# Nanobody design against TsaE

Target, the tRNA threonylcarbamoyladenosine biosynthesis protein TsaE from Bacteroidota: MTENNFSQKITTLKGLEKAAKQLIDWFPDQRVFAFYGKMGAGKTTFIQAVCRILGTPDNVTSPTFALINEYKTETGNSIFHFDFYRIKDMEEAFDLGYEDYFYSGQHCLIEWPEKIEPLLPPKYVEVKIEVGKDEERFLSAKLV

Starting nanobody (VHH): EVQLVESGGGLVQAGGSLRLSCVASGIPDNLHAFAWYRQPPGNERDWVATIFKDRSAYADSVKGRFTVSRDNAKNTLYLQMNSLEPEDTATYYCWDPQDYIWGQGTLVTVSS

In silico complex, binder last:
């Protein structure tokens, strides 16, 4: 478990949950996870699974217009879920107060991180979701 | 090749001030974000401040005491540190996220 890379093929909903658990277990000390993938690749669906693994009973939806949602876990911790798809420029992240979340020590699950890539911490988990044949999904992740 | 060189560290008494500099040997522009981090003895690196264009963000522990700025004519980033406390003792690093480059660090020691 000392390698920076991890990959999984996902073909079922049960496989999705397993992959989410494996992602979290592979990077147990990491909090910032940046999710890359084309629109429709399943980023939000996978993030829902990650949130369940982290222990939130909340309904997880993409915060595309609000830029950020906060979910509470059963232990009282927070999960911050970002979607930067509609951000106009990187200055908006400063208006949001992004630093209050990225440096909080709480889990940050970030969709469309390429919109604010220079603001990411120097160490984060890069998660890529690719679509294969027959709607198969390939998840890969590495520590940056 | 871009290099970052920090300077200005030293020993200072609590309540004092110090100004750190980070000289970038490449030609950074306002389109680059730059950050200051610090590593207290025996601890992990902690984020201090980020600057992008006319925007800046600060860790809660330094808000109101530290100011980040840049001088594009000199290719230099500054960290003005006021009202220093012993907890500010650390090696301070400049970070360029676009080039993935750290400076070598400059040691700041705050004595009581």
């Amino acid at each position: 478990m000392t390698e920076n890379n991890f990959s999984q093929k996902i073909t079922t909903l049960k496989g999705l949950e397993k992959a989410a658990k494996q992602l979290i277990d592979w990077f147990p000390d990491q909090r910032v996870f940046a999710f890359y993938g084309k629109m429709g690749a399943g980023k939000t669906t996978f993030i829902q699974a990650v949130c369940r693994i982290l222990g939130t009973p909340d309904n997880v939806t993409s915060p595309t217009f609000a830029l950020i949602n906060e979910y509470k876990t059963e232990t009282g911790n927070s999960i911050f879920h970002f979607d930067f798809y509609r951000i106009k420029d990187m200055e908006e992240a400063f208006d949001l107060g992004y630093e209050d979340y990225f440096y909080s020590g709480q889990h940050c699950l970030i969709e469309w991180p390429e919109k604010i890539e220079p603001l990411l911490p120097p160490k984060y988990v890069e998660v890529k979701i690719e679509v294969g044949k027959d709607e198969e999904r390939f998840l890969s992740a590495k520590l940056v | 090749e871009v290099q970052l060189v920090e300077s200005g560290g030293g020993l200072v008494q609590a309540g004092g001030s110090l100004r750190l500099s980070c000289v970038a040997s490449g030609i950074p522009d306002n389109l680059h974000a730059f950050a200051w981090y610090r590593q207290p003895p025996g601890n992990e690196r902690d984020w201090v401040a980020t600057i992008f264009k006319d925007r800046s963000a600060y860790a809660d522990s330094v808000k109101g005491r530290f100011t980040v700025s840049r001088d594009n004519a000199k290719n230099t980033l500054y960290l003005q540190m006021n009202s220093l406390e012993p907890e500010d003792t650390a090696t301070y690093y400049c970070w360029d996220p676009q080039d993935y480059i750290w400076g070598q660090g400059t040691l700041v020691t705050v004595s009581s």

The target's site combines acidic residues (D89, E91, D95, E99, D100) with hydrophobic ones (M90, F94, Y103, P118, L119, P122, V144), mostly on helices and loops. The nanobody's CDR2 lies against M90, E91 and F94, and its CDR3 against P118, P122 and V144, while framework residues meet E99, Y103 and P122.

However plausible they look, all structures and binding effects here are predictions, not measurements. Numbering is sequential along each chain. Substitutions are always in the nanobody, and each candidate is built on and compared with the reference, the best design so far.

Candidate 1. K53Y, in CDR2, underperforms the starting design in silico. The lysine packs against the target's E91 and forms a salt bridge with it, whereas tyrosine finds no stable partner. Neighboring contacts fade too, including a hydrogen bond from the nanobody's R55 to the E91 backbone. This acidic spot appears to favor a positive charge.

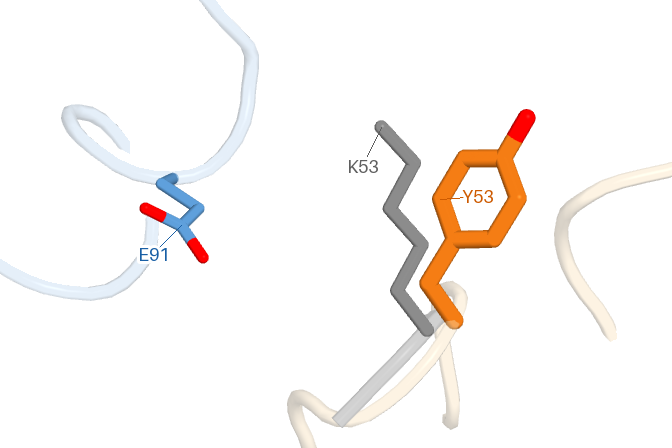
K53Y beside the target's E91, with the old side chain in gray, the new one in orange and target residues in blue. Only one of the repeated predictions is pictured each time, with dashes for its possible hydrogen bonds; only those that persist from model to model count as bonds in the text.

Candidate 2. Q98W, in CDR3, scores below the reference. Both side chains rest on the target's P118, so the large ring gains no new partner, and the nanobody's R55 again loses its backbone hydrogen bond.

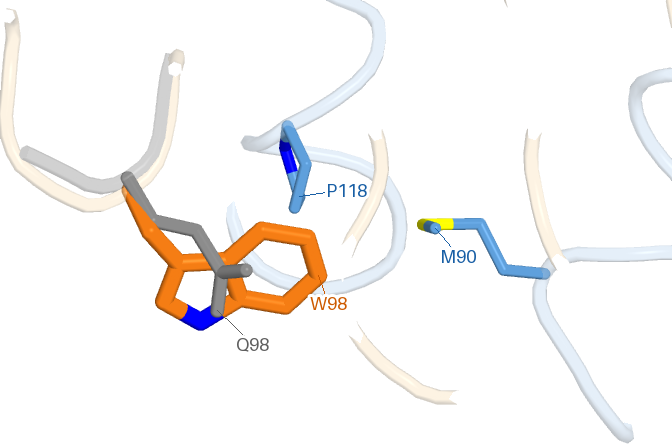
Q98W with the target's M90 and P118.

Candidate 3. A33Y, in CDR1, gives a far poorer predicted binder. Alanine only grazes the target's M90 and P118, while tyrosine packs on both and on L119. The R55 backbone hydrogen bond disappears here as well. Added contact does not explain the drop; the ring may be too bulky for this space.

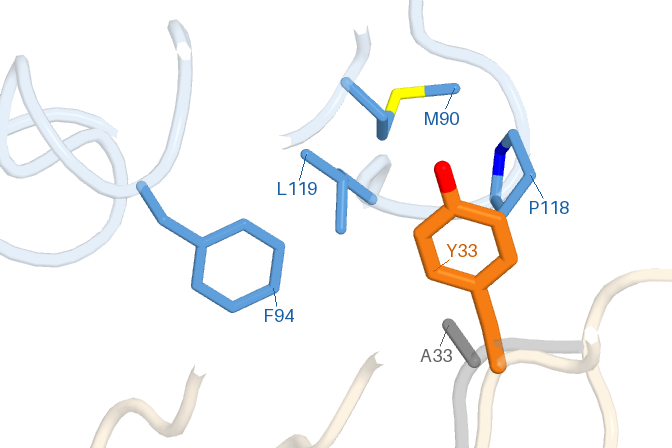
A33Y with the target's M90, F94, P118 and L119.

Candidate 4. F52Y, in CDR2, outperforms the reference in silico. The ring stays on the target's M90, E91 and F94, and its new hydroxyl hydrogen-bonds to D89, which also gains a salt bridge from the nanobody's K53. These polar links may account for the gain. The R55 backbone hydrogen bond is lost even here, so it seems dispensable. F52Y is carried forward.

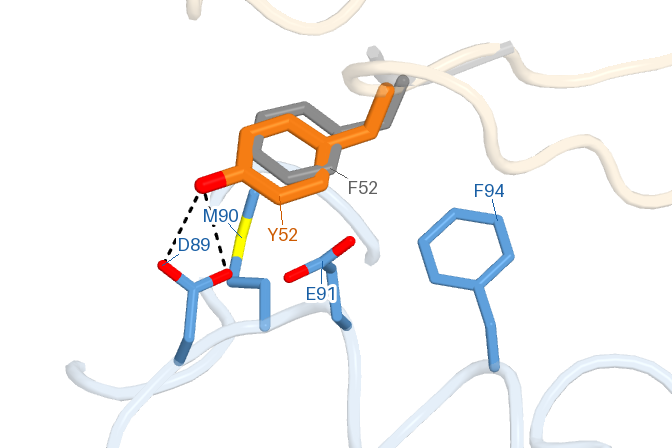
F52Y with the target's D89, M90, E91 and F94.

Candidate 5. A33F/R55Q, in CDR1 and CDR2, scores below the new reference. Phenylalanine covers the target's M90, P118 and L119. Glutamine retains the packing on E91 and F94 but cannot form arginine's salt bridge with D95. The nanobody's Y52 and K53 also lose contacts with the acidic patch. Either substitution could be responsible, though the ring at 33 recalls candidate 3.

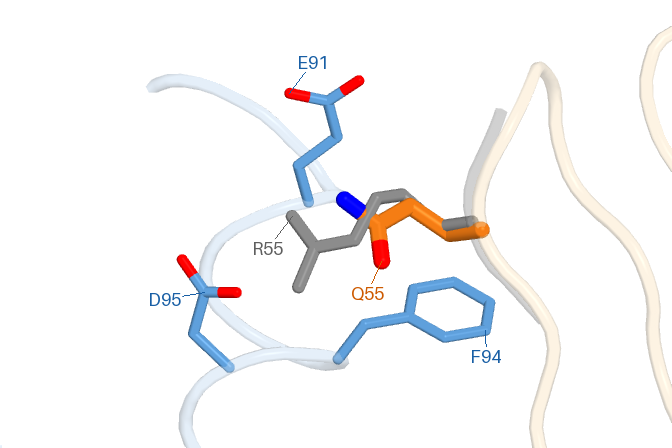
R55Q with the target's E91, F94 and D95.

Candidate 6. N30E, in CDR1, leaves predicted binding about the same. Neither side chain holds a contact with the target. A salt bridge appears between the nanobody's R55 and the target's E91, without evident benefit.

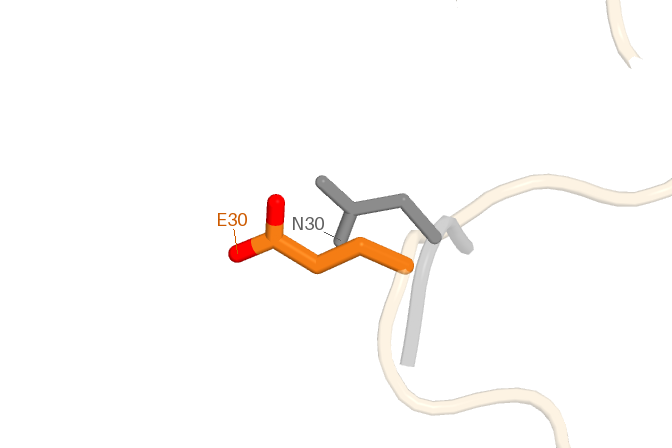
N30E, with no target residue close enough to draw.

Candidate 7. A33G/Y58G, in CDR1 and CDR2, is a poorer predicted binder. The glycines give up light contacts with the target, at M90 and P118 for position 33 and at E99 for 58. The nanobody's Y52 gains P118 but leaves E91, and K53 loses its bridge to D89 and its packing on E91. Extra backbone flexibility may unsettle CDR2, but the two effects cannot be separated.

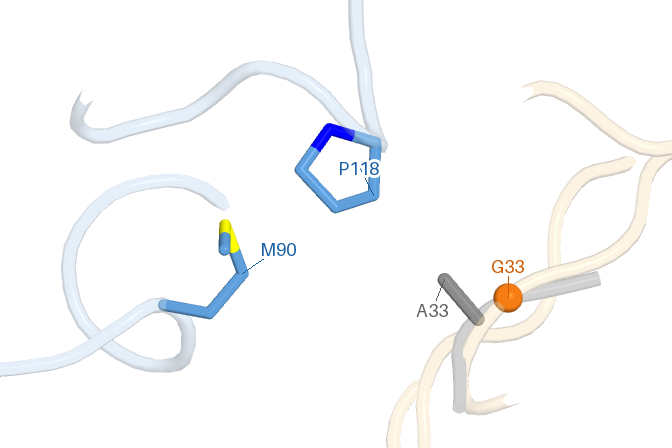
A33G with the target's M90 and P118.

Candidate 8. K53R/W95V, in CDR2 and CDR3, scores level with the reference. Arginine preserves lysine's salt bridges to the target's D89 and E91. Valine loses tryptophan's packing on P122; framework W102 also leaves that proline, and Y37 loses its hydrogen bond to the target's Y103. A new bridge from the nanobody's E44 to the target's K123 may offset these losses.

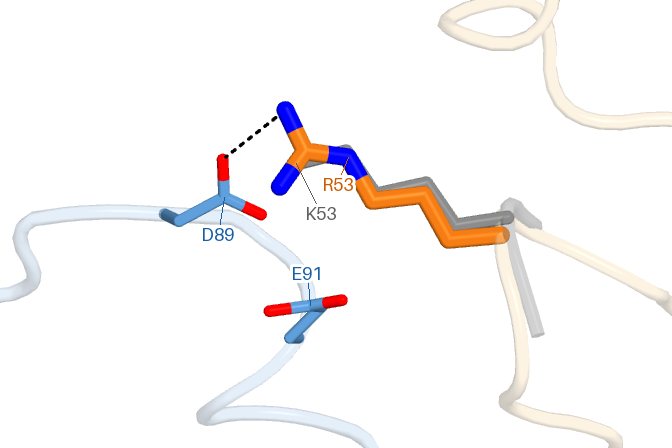
K53R with the target's D89 and E91.

Candidate 9. Y52R, in CDR2, underperforms by a wide margin in silico. It removes the ring that lies on the target's M90, E91 and F94 and the hydroxyl that bonds to D89. The variant cannot be placed reliably on the target, so the arginine's contacts are unknown.

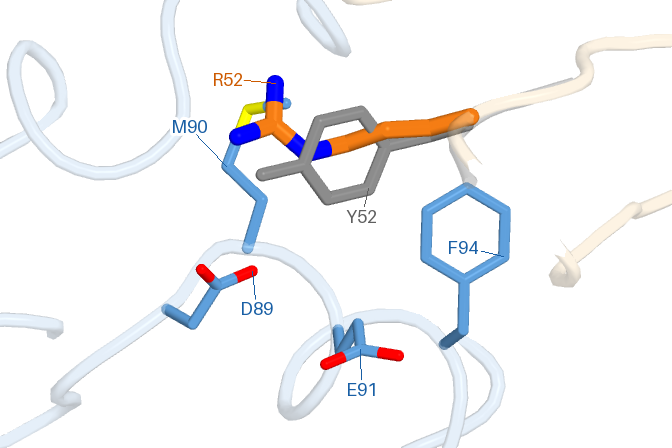
Y52R laid onto the earlier design's pose, with the target's D89, M90, E91 and F94.

Candidate 10. A33V/D54K, in CDR1 and CDR2, is a better predicted binder. Valine packs on the target's M90, P118 and L119, reaching the same residues as the aromatic rings with much less bulk. Lysine makes no lasting contact, but replaces an aspartate that sits close to the like-charged E91 of the target. Snugger packing, less repulsion or both could explain the gain. Both substitutions join the reference.

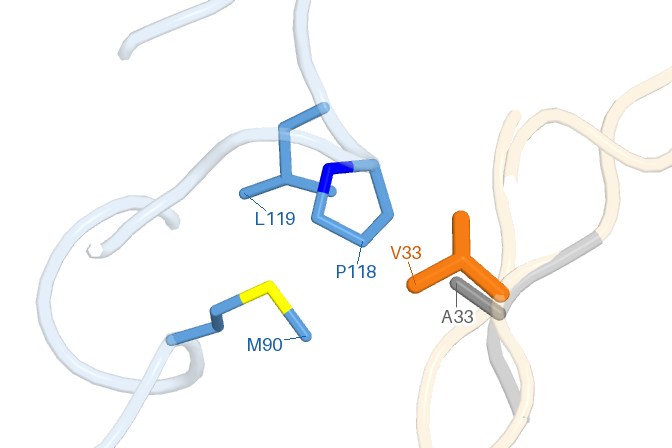
A33V with the target's M90, P118 and L119.

Candidate 11. Y100R, in CDR3, scores above the reference. Arginine keeps tyrosine's hydrogen bond to the backbone of the target's P122 and gives up the packing on V144. The contacts do not explain the improvement, although added positive charge may suit an acidic target. Y100R is carried forward.

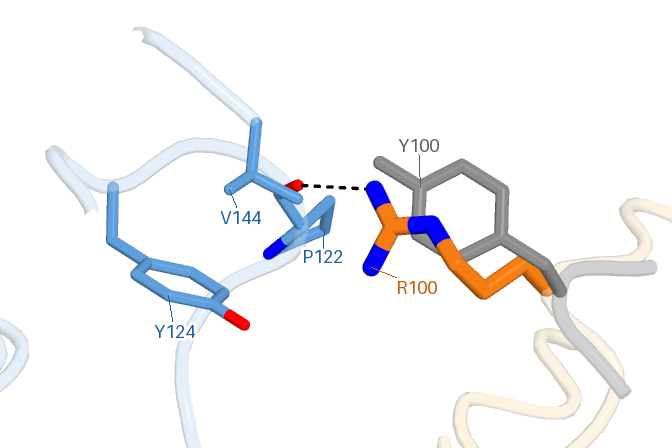
Y100R with the target's P122, Y124 and V144.

Candidate 12. P28D/R55H, in CDR1 and CDR2, performs about as well as the reference in silico. Position 28 has no stable target contact before or after. Histidine still packs on the target's E91 and F94 but lacks the salt bridge to D95, which suggests that this bridge is not essential.

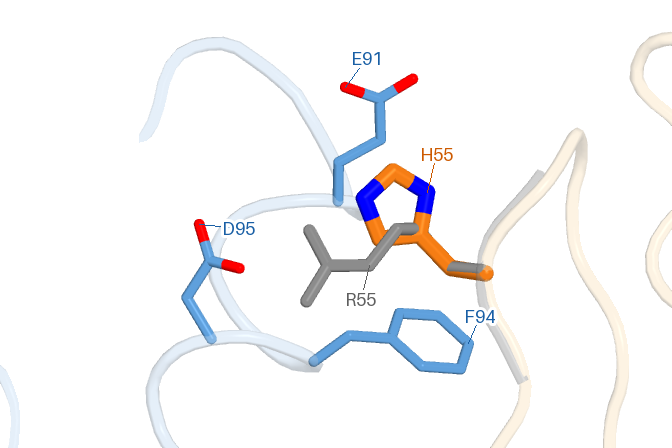
R55H with the target's E91, F94 and D95.

Candidate 13. Y52F, restoring the original CDR2 residue, makes little difference to predicted binding. The ring remains on the target's M90, E91 and F94, while D89 loses both the hydrogen bond and its bridge from the nanobody's K53. The hydroxyl's advantage in candidate 4 thus seems to depend on the surrounding sequence. The reference keeps Y52.

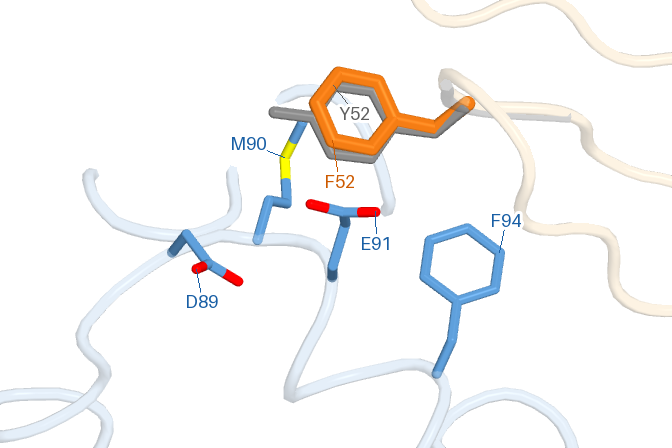
Y52F with the target's D89, M90, E91 and F94.

Candidate 14. P97T, in CDR3, scores below the reference. Threonine keeps the packing on the target's P118 and adds a hydrogen bond to its backbone, but the nanobody's Y52 loses its bond to D89. Since candidate 13 tolerates that loss, a likelier cause is that proline's rigidity helps shape the loop.

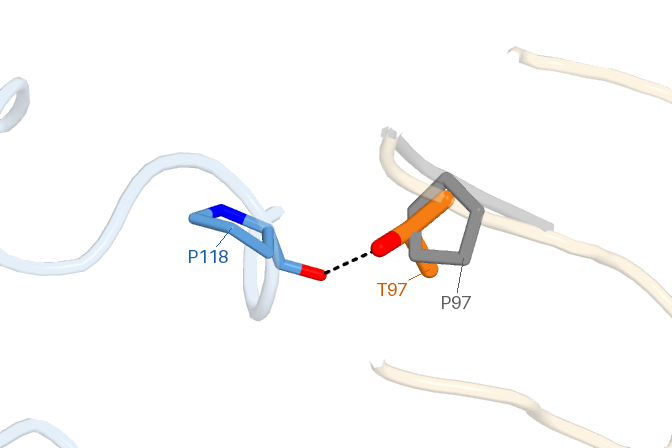
P97T with the target's P118.

Candidate 15. Y52R, now on a reference containing V33, K54 and R100, is again a poorer predicted binder. This time arginine can be placed: it forms salt bridges with the target's D89 and E91 and packs on M90 and F94. The nanobody's K53, however, loses its D89 bridge and its packing on E91. Arginine may compete with its neighbor while replacing the flat ring imperfectly.

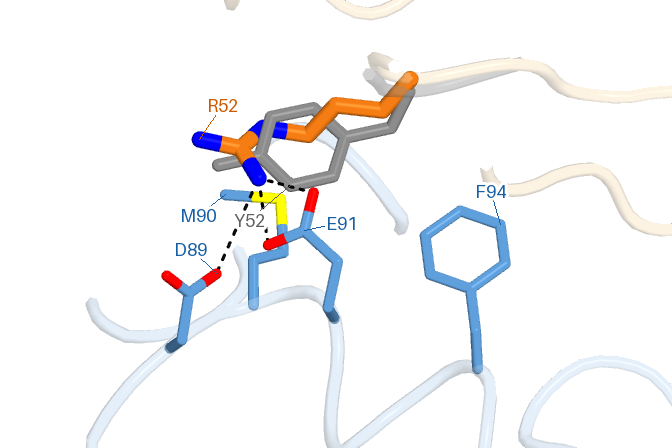
Y52R with the target's D89, M90, E91 and F94.

Candidate 16. R55K, in CDR2, roughly matches the reference in silico. Lysine offers a similarly long, positive side chain, preserving the packing on the target's E91 and F94 and the bridge to D95. The nanobody's T50 also comes to rest on F94.

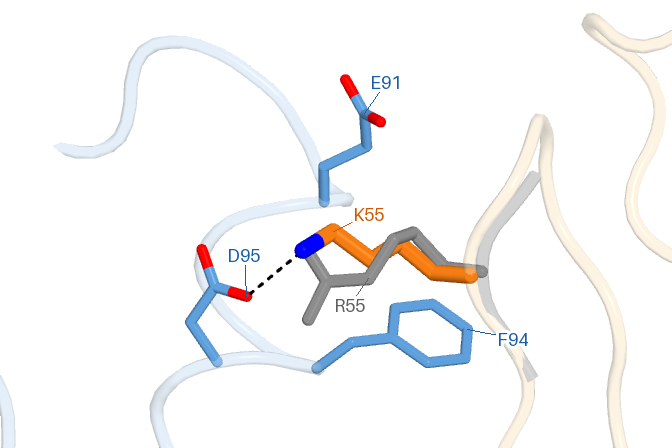
R55K with the target's E91, F94 and D95.

Candidate 17. V33L/A57Y, in CDR1 and CDR2, scores far below the reference. Leucine contacts the target's P118 and L119, as valine does in this reference. Tyrosine keeps alanine's contact with F94 but loses E99. The nanobody's Y37, T50 and R100 gain packing, while K53 no longer packs on the target's E91, nor R55 on F94. Crowding is plausible, from either larger side chain.

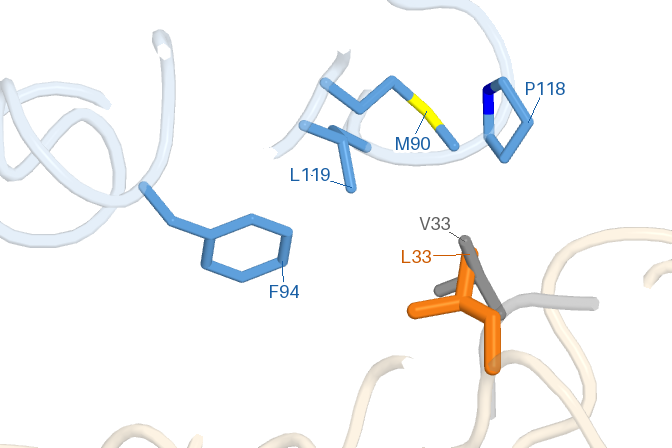
V33L with the target's M90, F94, P118 and L119.

The best design is candidate 11, carrying A33V/F52Y/D54K/Y100R. It is a far better predicted binder than the starting nanobody, and its interface is modelled with confidence.

Final sequence: EVQLVESGGGLVQAGGSLRLSCVASGIPDNLHVFAWYRQPPGNERDWVATIYKKRSAYADSVKGRFTVSRDNAKNTLYLQMNSLEPEDTATYYCWDPQDRIWGQGTLVTVSS

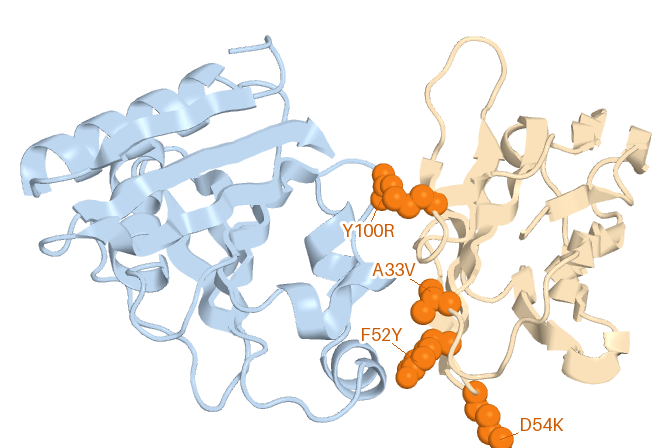
The final complex, with the target in pale blue, the nanobody in pale orange and side chains that differ from the start as orange spheres.

Against this target, the predictions favor an aromatic ring at nanobody position 52, lying on the target's M90 and F94, with tyrosine at least as good as phenylalanine. Position 53 favors a positive side chain facing D89 and E91. Position 55 packs on E91 and F94 and accepts arginine, lysine and apparently histidine. Valine at 33, against the target's P118 and L119, is favored together with lysine in place of aspartate at 54.

In CDR3, the predictions favor P97 and Q98 against the target's P118, and R100 at the P122 backbone. The nanobody's Y37, W47, A57, W95 and W102 complete the packing across the target's F94, E99, Y103 and P122, and its K63 bridges to the target's D100.

The predictions disfavor arginine at 52, tyrosine at 33 or 53, threonine at 97 and tryptophan at 98. Phenylalanine, leucine or glycine at 33, glutamine at 55, tyrosine at 57 and glycine at 58 are suspect, but appear only in paired substitutions. Compact packing and positive charge near the acidic patch seem to matter more than simply adding contacts.